# Reshaping a nanobody against a DUF4325 domain-containing protein

The nanobody in this study covered a largely helical surface of a DUF4325 domain-containing protein from Pseudomonadota, where hydrophobic side chains lay among charged ones.

Target sequence: MVVKVMDHVRTASSYEDGDVIFRLILPPVMEGQRVEVDFTGITSVPSAFVNAAFVRLLEQVSLERAREVLTFVQSTRQINELIRSRFEFVEQEKKRLAGV

Starting nanobody: QVQLVESGGGLVQAGGSLRLSCAASGSISGLNIPGWYRQAPGKERELVAAIFGRDDTNYADSVKGRFTISRDNAKNTVYLQMNSLKPEDTAVYYCNFHVFDLRSPDGGVLEYWGKGTPVTVSS

This is the structural model for those sequences.
Amino acid sequence: MVVKVMDHVRTASSYEDGDVIFRLILPPVMEGQRVEVDFTGITSVPSAFVNAAFVRLLEQVSLERAREVLTFVQSTRQINELIRSRFEFVEQEKKRLAGV
Amino acid sequence: QVQLVESGGGLVQAGGSLRLSCAASGSISGLNIPGWYRQAPGKERELVAAIFGRDDTNYADSVKGRFTISRDNAKNTVYLQMNSLKPEDTAVYYCNFHVFDLRSPDGGVLEYWGKGTPVTVSS
């Protein structure tokens, strides 16, 4: 499955924009199907977009599963590093609560 | 505004069982980590159990094999099944939700605590 972000939202600049993408990718991700997210035309995104679109997937699937099925293409360094950073934040908070 | 309501505490004989429930009022949608803590008189509050996602659980060593945390996302409720209870389990049990603030640009974590439910295990 391929989701071109600019086909579904005018900008990738808000939580609400991210929610549109989330609703598209959640079903195939839960079924273990590969999902390609295409950022053509977008150079940067705010953390609210990444949280809404991608971090929320961790409600339903493990980080390992999400990394197996999601591919980000036509992306930038800023977008890739932000996605990684937001997933890492969640994993670090899990570890902190486990008493480490 | 989220409020947490614990139930299921009380007095039980050693070897017995209790099931604690913690219901969240209002909508806790989004990524969160429910847990149970306990505090005995004169001691510090300690983690008993926490659950992330469906089955990623963490237990204090003192309760492993005896206690089971579970959740029902449809009811916004977390449970603690306590089996083979010992007098040392006597404490006030608190439920807690750590909720990721996914709408904030900084994306912090909000903490919600219940008022506690007393559990007394008699010998």

Numbering runs sequentially along each chain and follows no antibody scheme. The binder's CDR1 and CDR2 loops lay against target residues Leu58, Glu59, Val90, Lys94, Leu97 and Ala98, while CDR3 reached from the target's Phe89 and Glu93 across Asn51 and Val55 to Tyr15 and Glu16.

All structures and outcomes here were computed, and none was confirmed by experiment. Each candidate carried one or more replacements in the binder and was compared with the template, the best design up to that point.

## 1. Arg103Tyr + Gly107Tyr

In CDR3, Arg103 packed against target Tyr15 and formed a salt bridge with Glu16, while Gly107 grazed target Arg86 and Phe89. This pair greatly weakened the predicted interaction. Tyr107 packed against both of those neighbours and hydrogen-bonded to target Ser85, but Tyr103 kept only the Tyr15 contact. Losing the salt bridge may have outweighed the new packing, though neither replacement was tested alone.

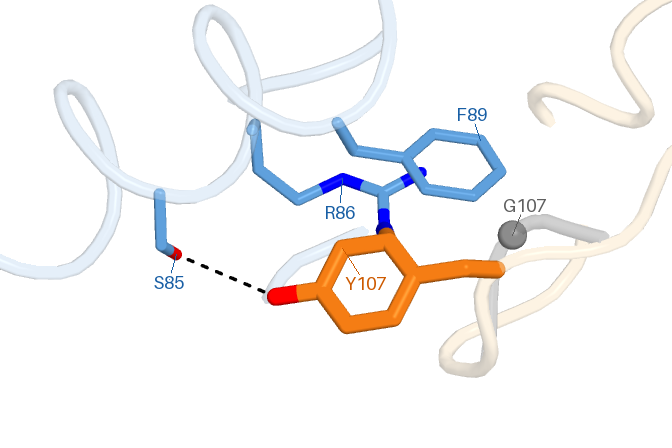
Gly107Tyr with target Ser85, Arg86 and Phe89, showing the old side chain in gray, the new one in orange and target residues in blue. Here and below, any dashes link polar atoms that lie close in one sampled model; the text goes by what most predictions agree on, which may be fewer bonds.

## 2. Asn32Leu

Asn32, in CDR1, had no steady contact with the target. The effect of leucine on predicted binding, judged against the template, was a large reduction. The backbone hydrogen bond to target Glu59 passed from binder Leu31 to Leu32, Leu31 left target Val90, and binder Ile33 left Lys94. The loop apparently settled less favorably, despite a new salt bridge from binder Arg71 to Glu59.

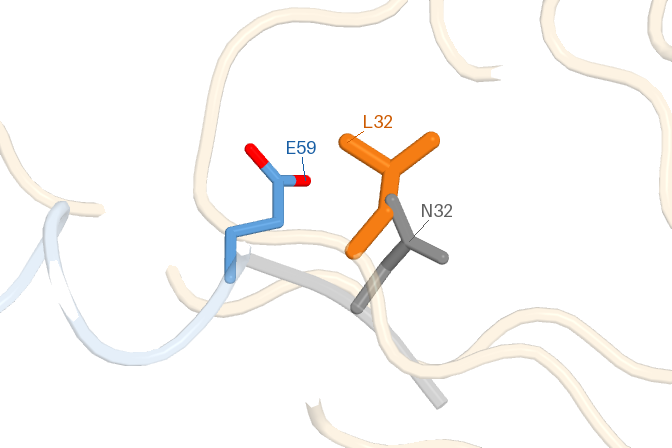
Asn32Leu with target Glu59.

## 3. Leu31Lys

Leu31 packed against target Leu58, Glu59 and Val90, and its backbone hydrogen-bonded to Glu59. Once lysine was introduced, the nanobody became a much weaker binder in the model. Lys31 reached the same residues, now hydrogen-bonding to the Leu58 backbone, but binder Phe52 lost target Val90. A charged group probably suited this partly hydrophobic patch poorly, even with a glutamate nearby.

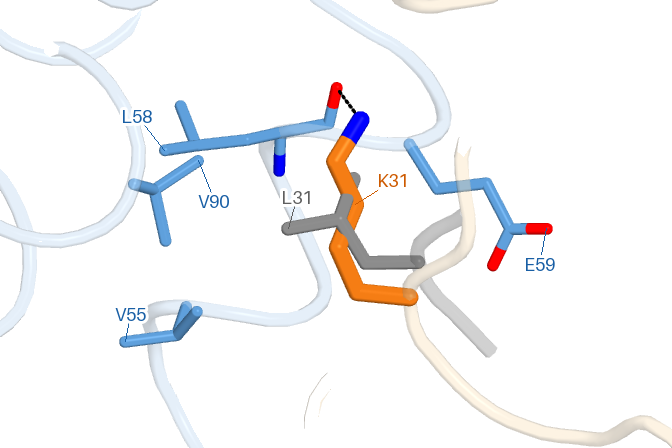
Leu31Lys with target Val55, Leu58, Glu59 and Val90.

## 4. Gly30Lys + Gly108Met + Val109Asn

Gly30 brushed target Glu59, Gly108 brushed Phe89, and Val109 packed against Glu93. Together, the replacements sharply weakened the modelled interaction. Lys30 packed against Glu59 and Asn109 hydrogen-bonded to Glu93, while Met108 found no steady partner. Binder Asp56 lost its salt bridge to target Lys94, and Leu31 its backbone bond to Glu59. Those losses may explain the result, but cannot be assigned to one replacement.

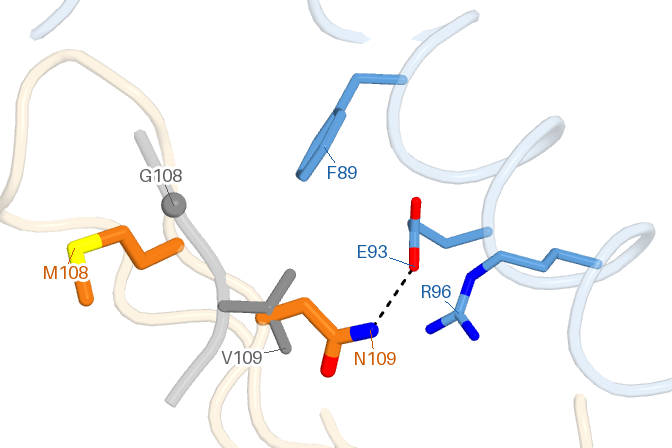
Val109Asn and Gly108Met with target Phe89, Glu93 and Arg96.

## 5. Arg103Tyr + Gly107Pro + Val109Tyr

These CDR3 positions supplied the contacts with target Tyr15 and Glu16, a light touch on Arg86 and Phe89, and packing against Glu93, respectively. Predicted binding fell far below the template's. The model could not place the binder with confidence, so there were no reliable contacts to interpret. Removing a charge, stiffening the backbone and adding bulk could each have contributed.

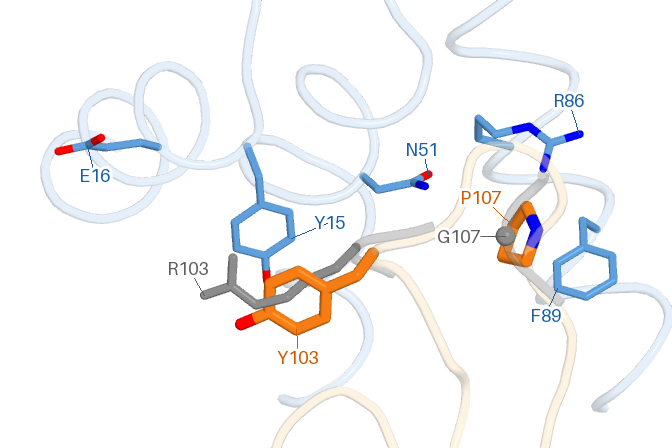
Arg103Tyr and Gly107Pro with target Tyr15, Glu16, Asn51, Arg86 and Phe89.

## 6. Ile33Leu

Ile33, in CDR1, rested on target Lys94 and Leu97. With leucine in its place, the nanobody was predicted to bind about as tightly as before, and the template stayed unchanged. Leu33 kept both contacts, while binder Phe52 shifted from target Val90 toward Leu97 and Ala98. The two equally sized hydrophobic side chains seemed interchangeable here.

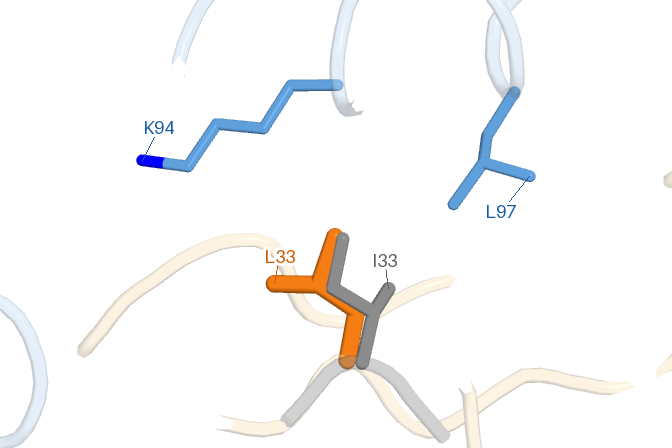
Ile33Leu with target Lys94 and Leu97.

## 7. Ile33Leu + Gly107Leu + Leu110Tyr

Ile33 lay on target Lys94 and Leu97, Gly107 skimmed Arg86 and Phe89, and Leu110 had no steady partner. This combination strengthened the predicted interaction and became the template.

Leu107 packed against target Asn51, Val55, Arg86 and Phe89, whereas Leu33 held only Lys94 and Tyr110 made no steady contact. Since Ile33Leu alone had been neutral, leucine filling the space beside the glycine is a plausible explanation, although its effect was not separated from that of Tyr110.

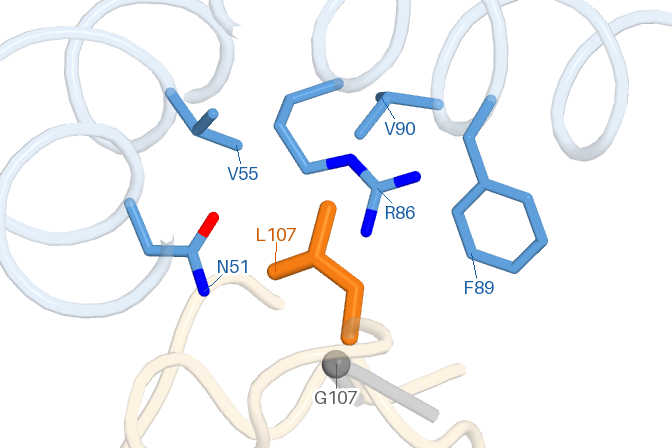
Gly107Leu with target Asn51, Val55, Arg86, Phe89 and Val90.

## 8. Pro34Met

Pro34, at the end of CDR1, made no steady target contact. The computed effect of methionine on binding was an improvement, and it was carried forward. Met34 did not engage the target either, but binder Leu33 gained target Ala98, and Phe52 traded Leu97 and a backbone bond to Lys94 for Leu58 and Val90. Removing proline's backbone constraint may have let these neighbours sit better.

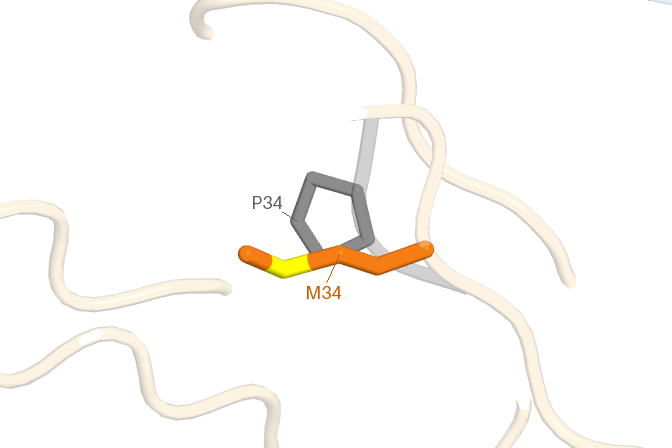
Pro34Met, with no target residue close enough to be drawn.

## 9. Leu33Tyr

In the new template, Leu33 packed against target Leu97 and Ala98. Tyrosine made the nanobody a weaker predicted binder. Tyr33 lay on Lys94 and Leu97, while binder Asn58 lost its hydrogen bond to the target's Ala98 backbone and Phe52 lost target Val100. The larger ring probably disturbed the fit of CDR2 against the target's tail.

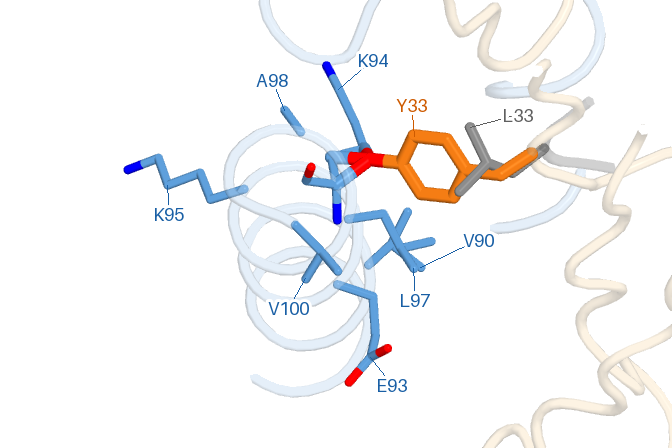
Leu33Tyr with nearby target residues, including Lys94, Leu97, Ala98 and Val100.

## 10. Asn32Leu + Val109Ile

Asn32 had no steady partner, and Val109 now only grazed target Leu97. The pair strengthened the modelled interaction, and both replacements entered the template.

Ile109 packed against target Phe89, Glu93 and Leu97, suggesting that its extra carbon helped it reach the helix. Leu32 made no steady contact, but binder Leu31 spread onto target Val55 and Arg56. Asn32Leu alone had been strongly unfavorable in the starting design, so either its effect depended on the surrounding sequence or Ile109 compensated for it.

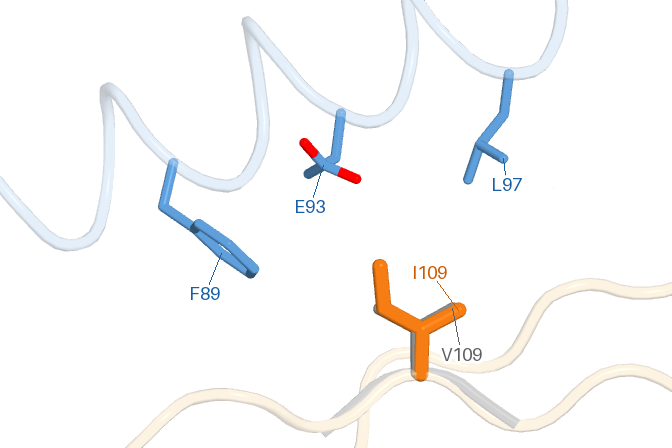
Val109Ile with target Phe89, Glu93 and Leu97.

## 11. Leu33Met + Gly53Phe

Leu33 covered target Lys94, Leu97 and Ala98, while Gly53, in CDR2, lightly touched Leu58 and Glu59. Against the template, the predicted effect was a large reduction in binding. Met33 retained only Leu97. Phe53 packed against target Leu58, Glu59 and Val90, as binder Leu31 lost Val55, Arg56 and Val90. The ring seems to have competed for a patch that was already occupied.

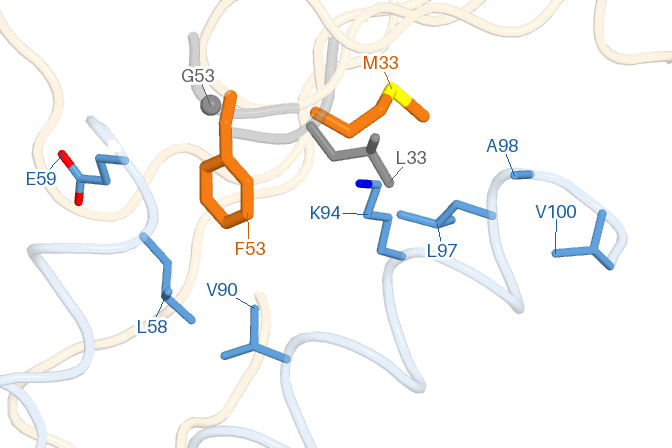
Leu33Met and Gly53Phe with target Leu58, Glu59, Val90, Lys94, Leu97, Ala98 and Val100.

## 12. Gly30Gln + Phe52Glu + Asp106Met

Phe52 packed against target Leu58, Val90 and Lys94. Gly30 made only glancing contact with target Glu59, as did Asp106 with Arg86 and Phe89. Once these replacements were introduced, the nanobody was expected to bind far more weakly. Glu52 formed a salt bridge with Lys94 and touched target Ser62 but left Leu58 and Val90, while Gln30 and Met106 stayed peripheral. Lost hydrophobic packing is a likely cause, though it was not isolated.

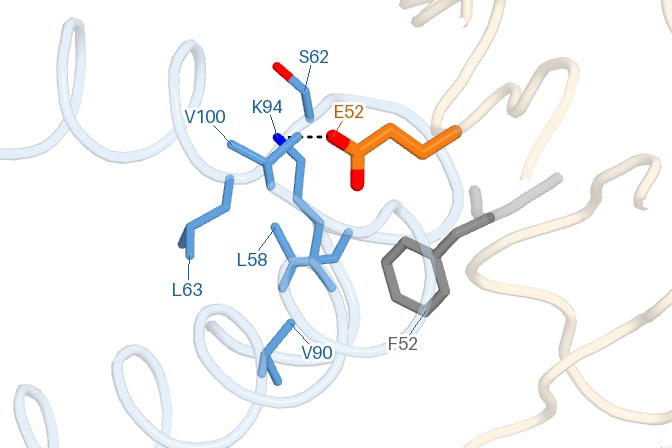
Phe52Glu with nearby target residues, including Leu58, Ser62, Val90 and Lys94.

## 13. Leu33Ala + Arg54Lys

Leu33 sat on target Lys94, Leu97 and Ala98, and Arg54 shared a backbone-to-backbone hydrogen bond with target Glu59. These replacements severely weakened the computed interaction. Ala33 scarcely reached Leu97, and Lys54 packed against target Gln60 without the former bond. Binder Leu31 also lost target Val55, Arg56 and Leu58. Alanine was probably too short to support the loop, although Lys54 may have shared responsibility.

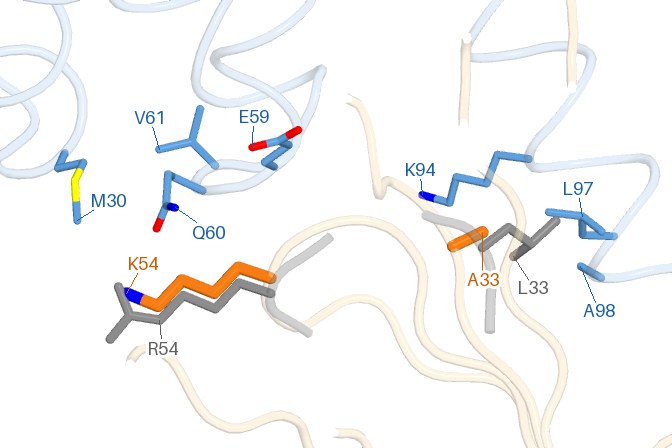
Leu33Ala and Arg54Lys with nearby target residues, including Glu59, Gln60, Lys94, Leu97 and Ala98.

## 14. Gly53Val

Gly53 lay just within reach of target Leu58 and Glu59. The effect of valine on predicted binding was a steep drop. Val53 packed against target Gln60, Val61 and Ser62, and new hydrogen bonds formed nearby, but binder Leu31 lost Val55, Arg56 and Leu58. As with phenylalanine, a side chain here appeared to disrupt Leu31's packing.

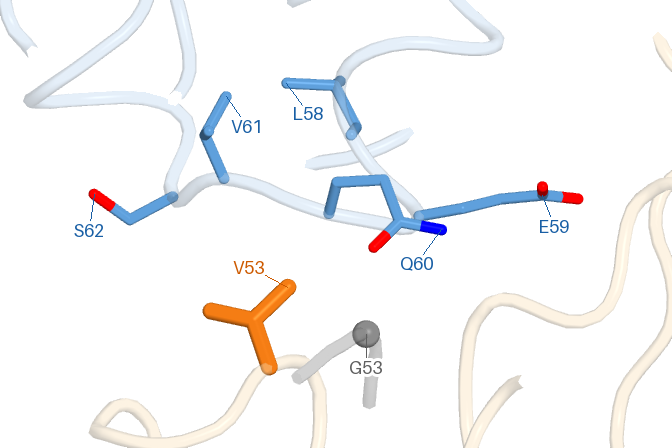
Gly53Val with target Leu58, Glu59, Gln60, Val61 and Ser62.

## 15. Leu31Val + Asn58Val

Leu31 spanned target Val55, Arg56, Leu58, Glu59 and Val90. Binder Asn58 hydrogen-bonded to the backbone of target Ala98 and packed against Gly99 and Val100. With both valines in place, the nanobody became a much weaker binder in the model. Val31 made only a backbone bond to Glu59, and Val58 had no steady contact. Valine lacks both leucine's reach and asparagine's amide, so either replacement could have mattered.

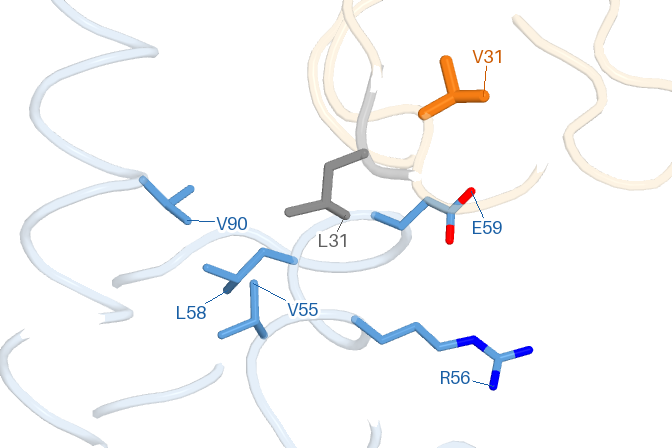
Leu31Val with target Val55, Arg56, Leu58, Glu59 and Val90.

## 16. Met34Lys

Met34 had no steady contact with the target. Lysine left the predicted interaction essentially as it was, and the template kept methionine. Lys34 also stayed clear of the target, and other contacts were unchanged. This tolerance suggests that the earlier gain came from removing proline more than from adding methionine.

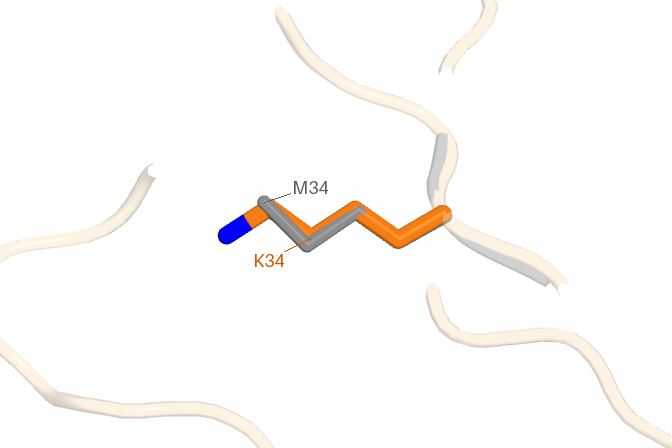
Met34Lys, with no target residue near enough to be shown.

## 17. Leu33Met

Leu33 packed against target Lys94, Leu97 and Ala98. The computed effect of methionine alone was a reduction in binding. Met33 kept those contacts, but binder Leu31 lost target Val55 and Arg56, and binder Asn58 lost Gly99. A flexible, unbranched chain may have braced the loops less well. The drop was smaller than in candidate 11, suggesting that Gly53Phe had added to that loss.

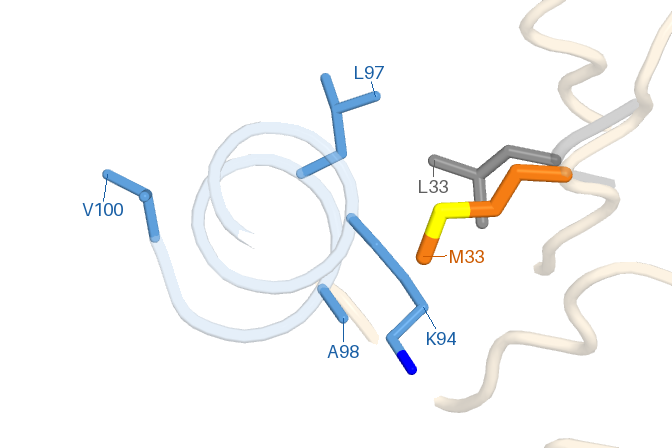
Leu33Met with target Lys94, Leu97, Ala98 and Val100.

## The resulting design

Candidate 10 was the best overall, carrying Asn32Leu + Ile33Leu + Pro34Met + Gly107Leu + Val109Ile + Leu110Tyr. Its interface was modelled with confidence, and its predicted binding was far better than that of the starting nanobody.

Final sequence: QVQLVESGGGLVQAGGSLRLSCAASGSISGLLLMGWYRQAPGKERELVAAIFGRDDTNYADSVKGRFTISRDNAKNTVYLQMNSLKPEDTAVYYCNFHVFDLRSPDLGIYEYWGKGTPVTVSS

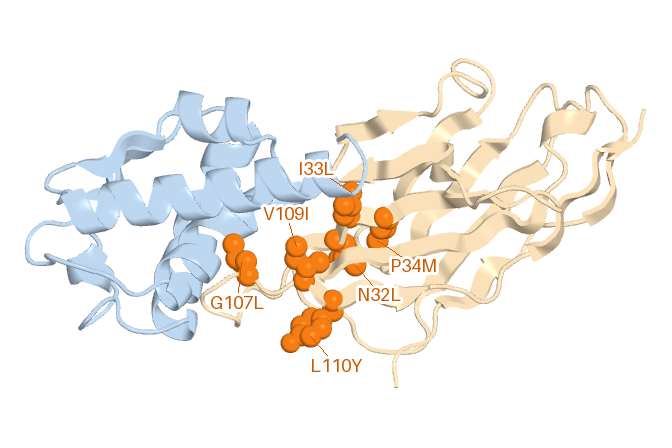
The whole final complex, with the target in pale blue, the binder in pale orange and side chains that differ from the start as orange spheres.

## What this target wants from a binder

The predictions favor branched hydrophobic side chains along the target's helices. These were binder Leu31 over the patch around Val55, Leu58 and Val90, leucine or isoleucine at 33 against Lys94 and Leu97, and, with less direct evidence, Leu107 and Ile109 beside Phe89. Binder Phe52, Phe100 and Leu102 completed the packing, although the latter two were never varied.

The favored design also kept its polar anchors: binder Arg103 with target Glu16, binder Asp56 with target Lys94, and binder Asn58 with the target's Ala98 backbone. Backbone hydrogen bonds joined binder Arg54 to target Glu59, and binder Leu102 and Ser104 to target Asn51.

The models favor keeping glycine at binder position 53, and methionine or lysine over proline at 34. They argue against lysine at 31, tyrosine or methionine at 33 and, from combined replacements only, shorter side chains at 31 and 33 or a charge at 52. Above all, they discourage new contacts that come at the expense of existing packing, especially that of Leu31.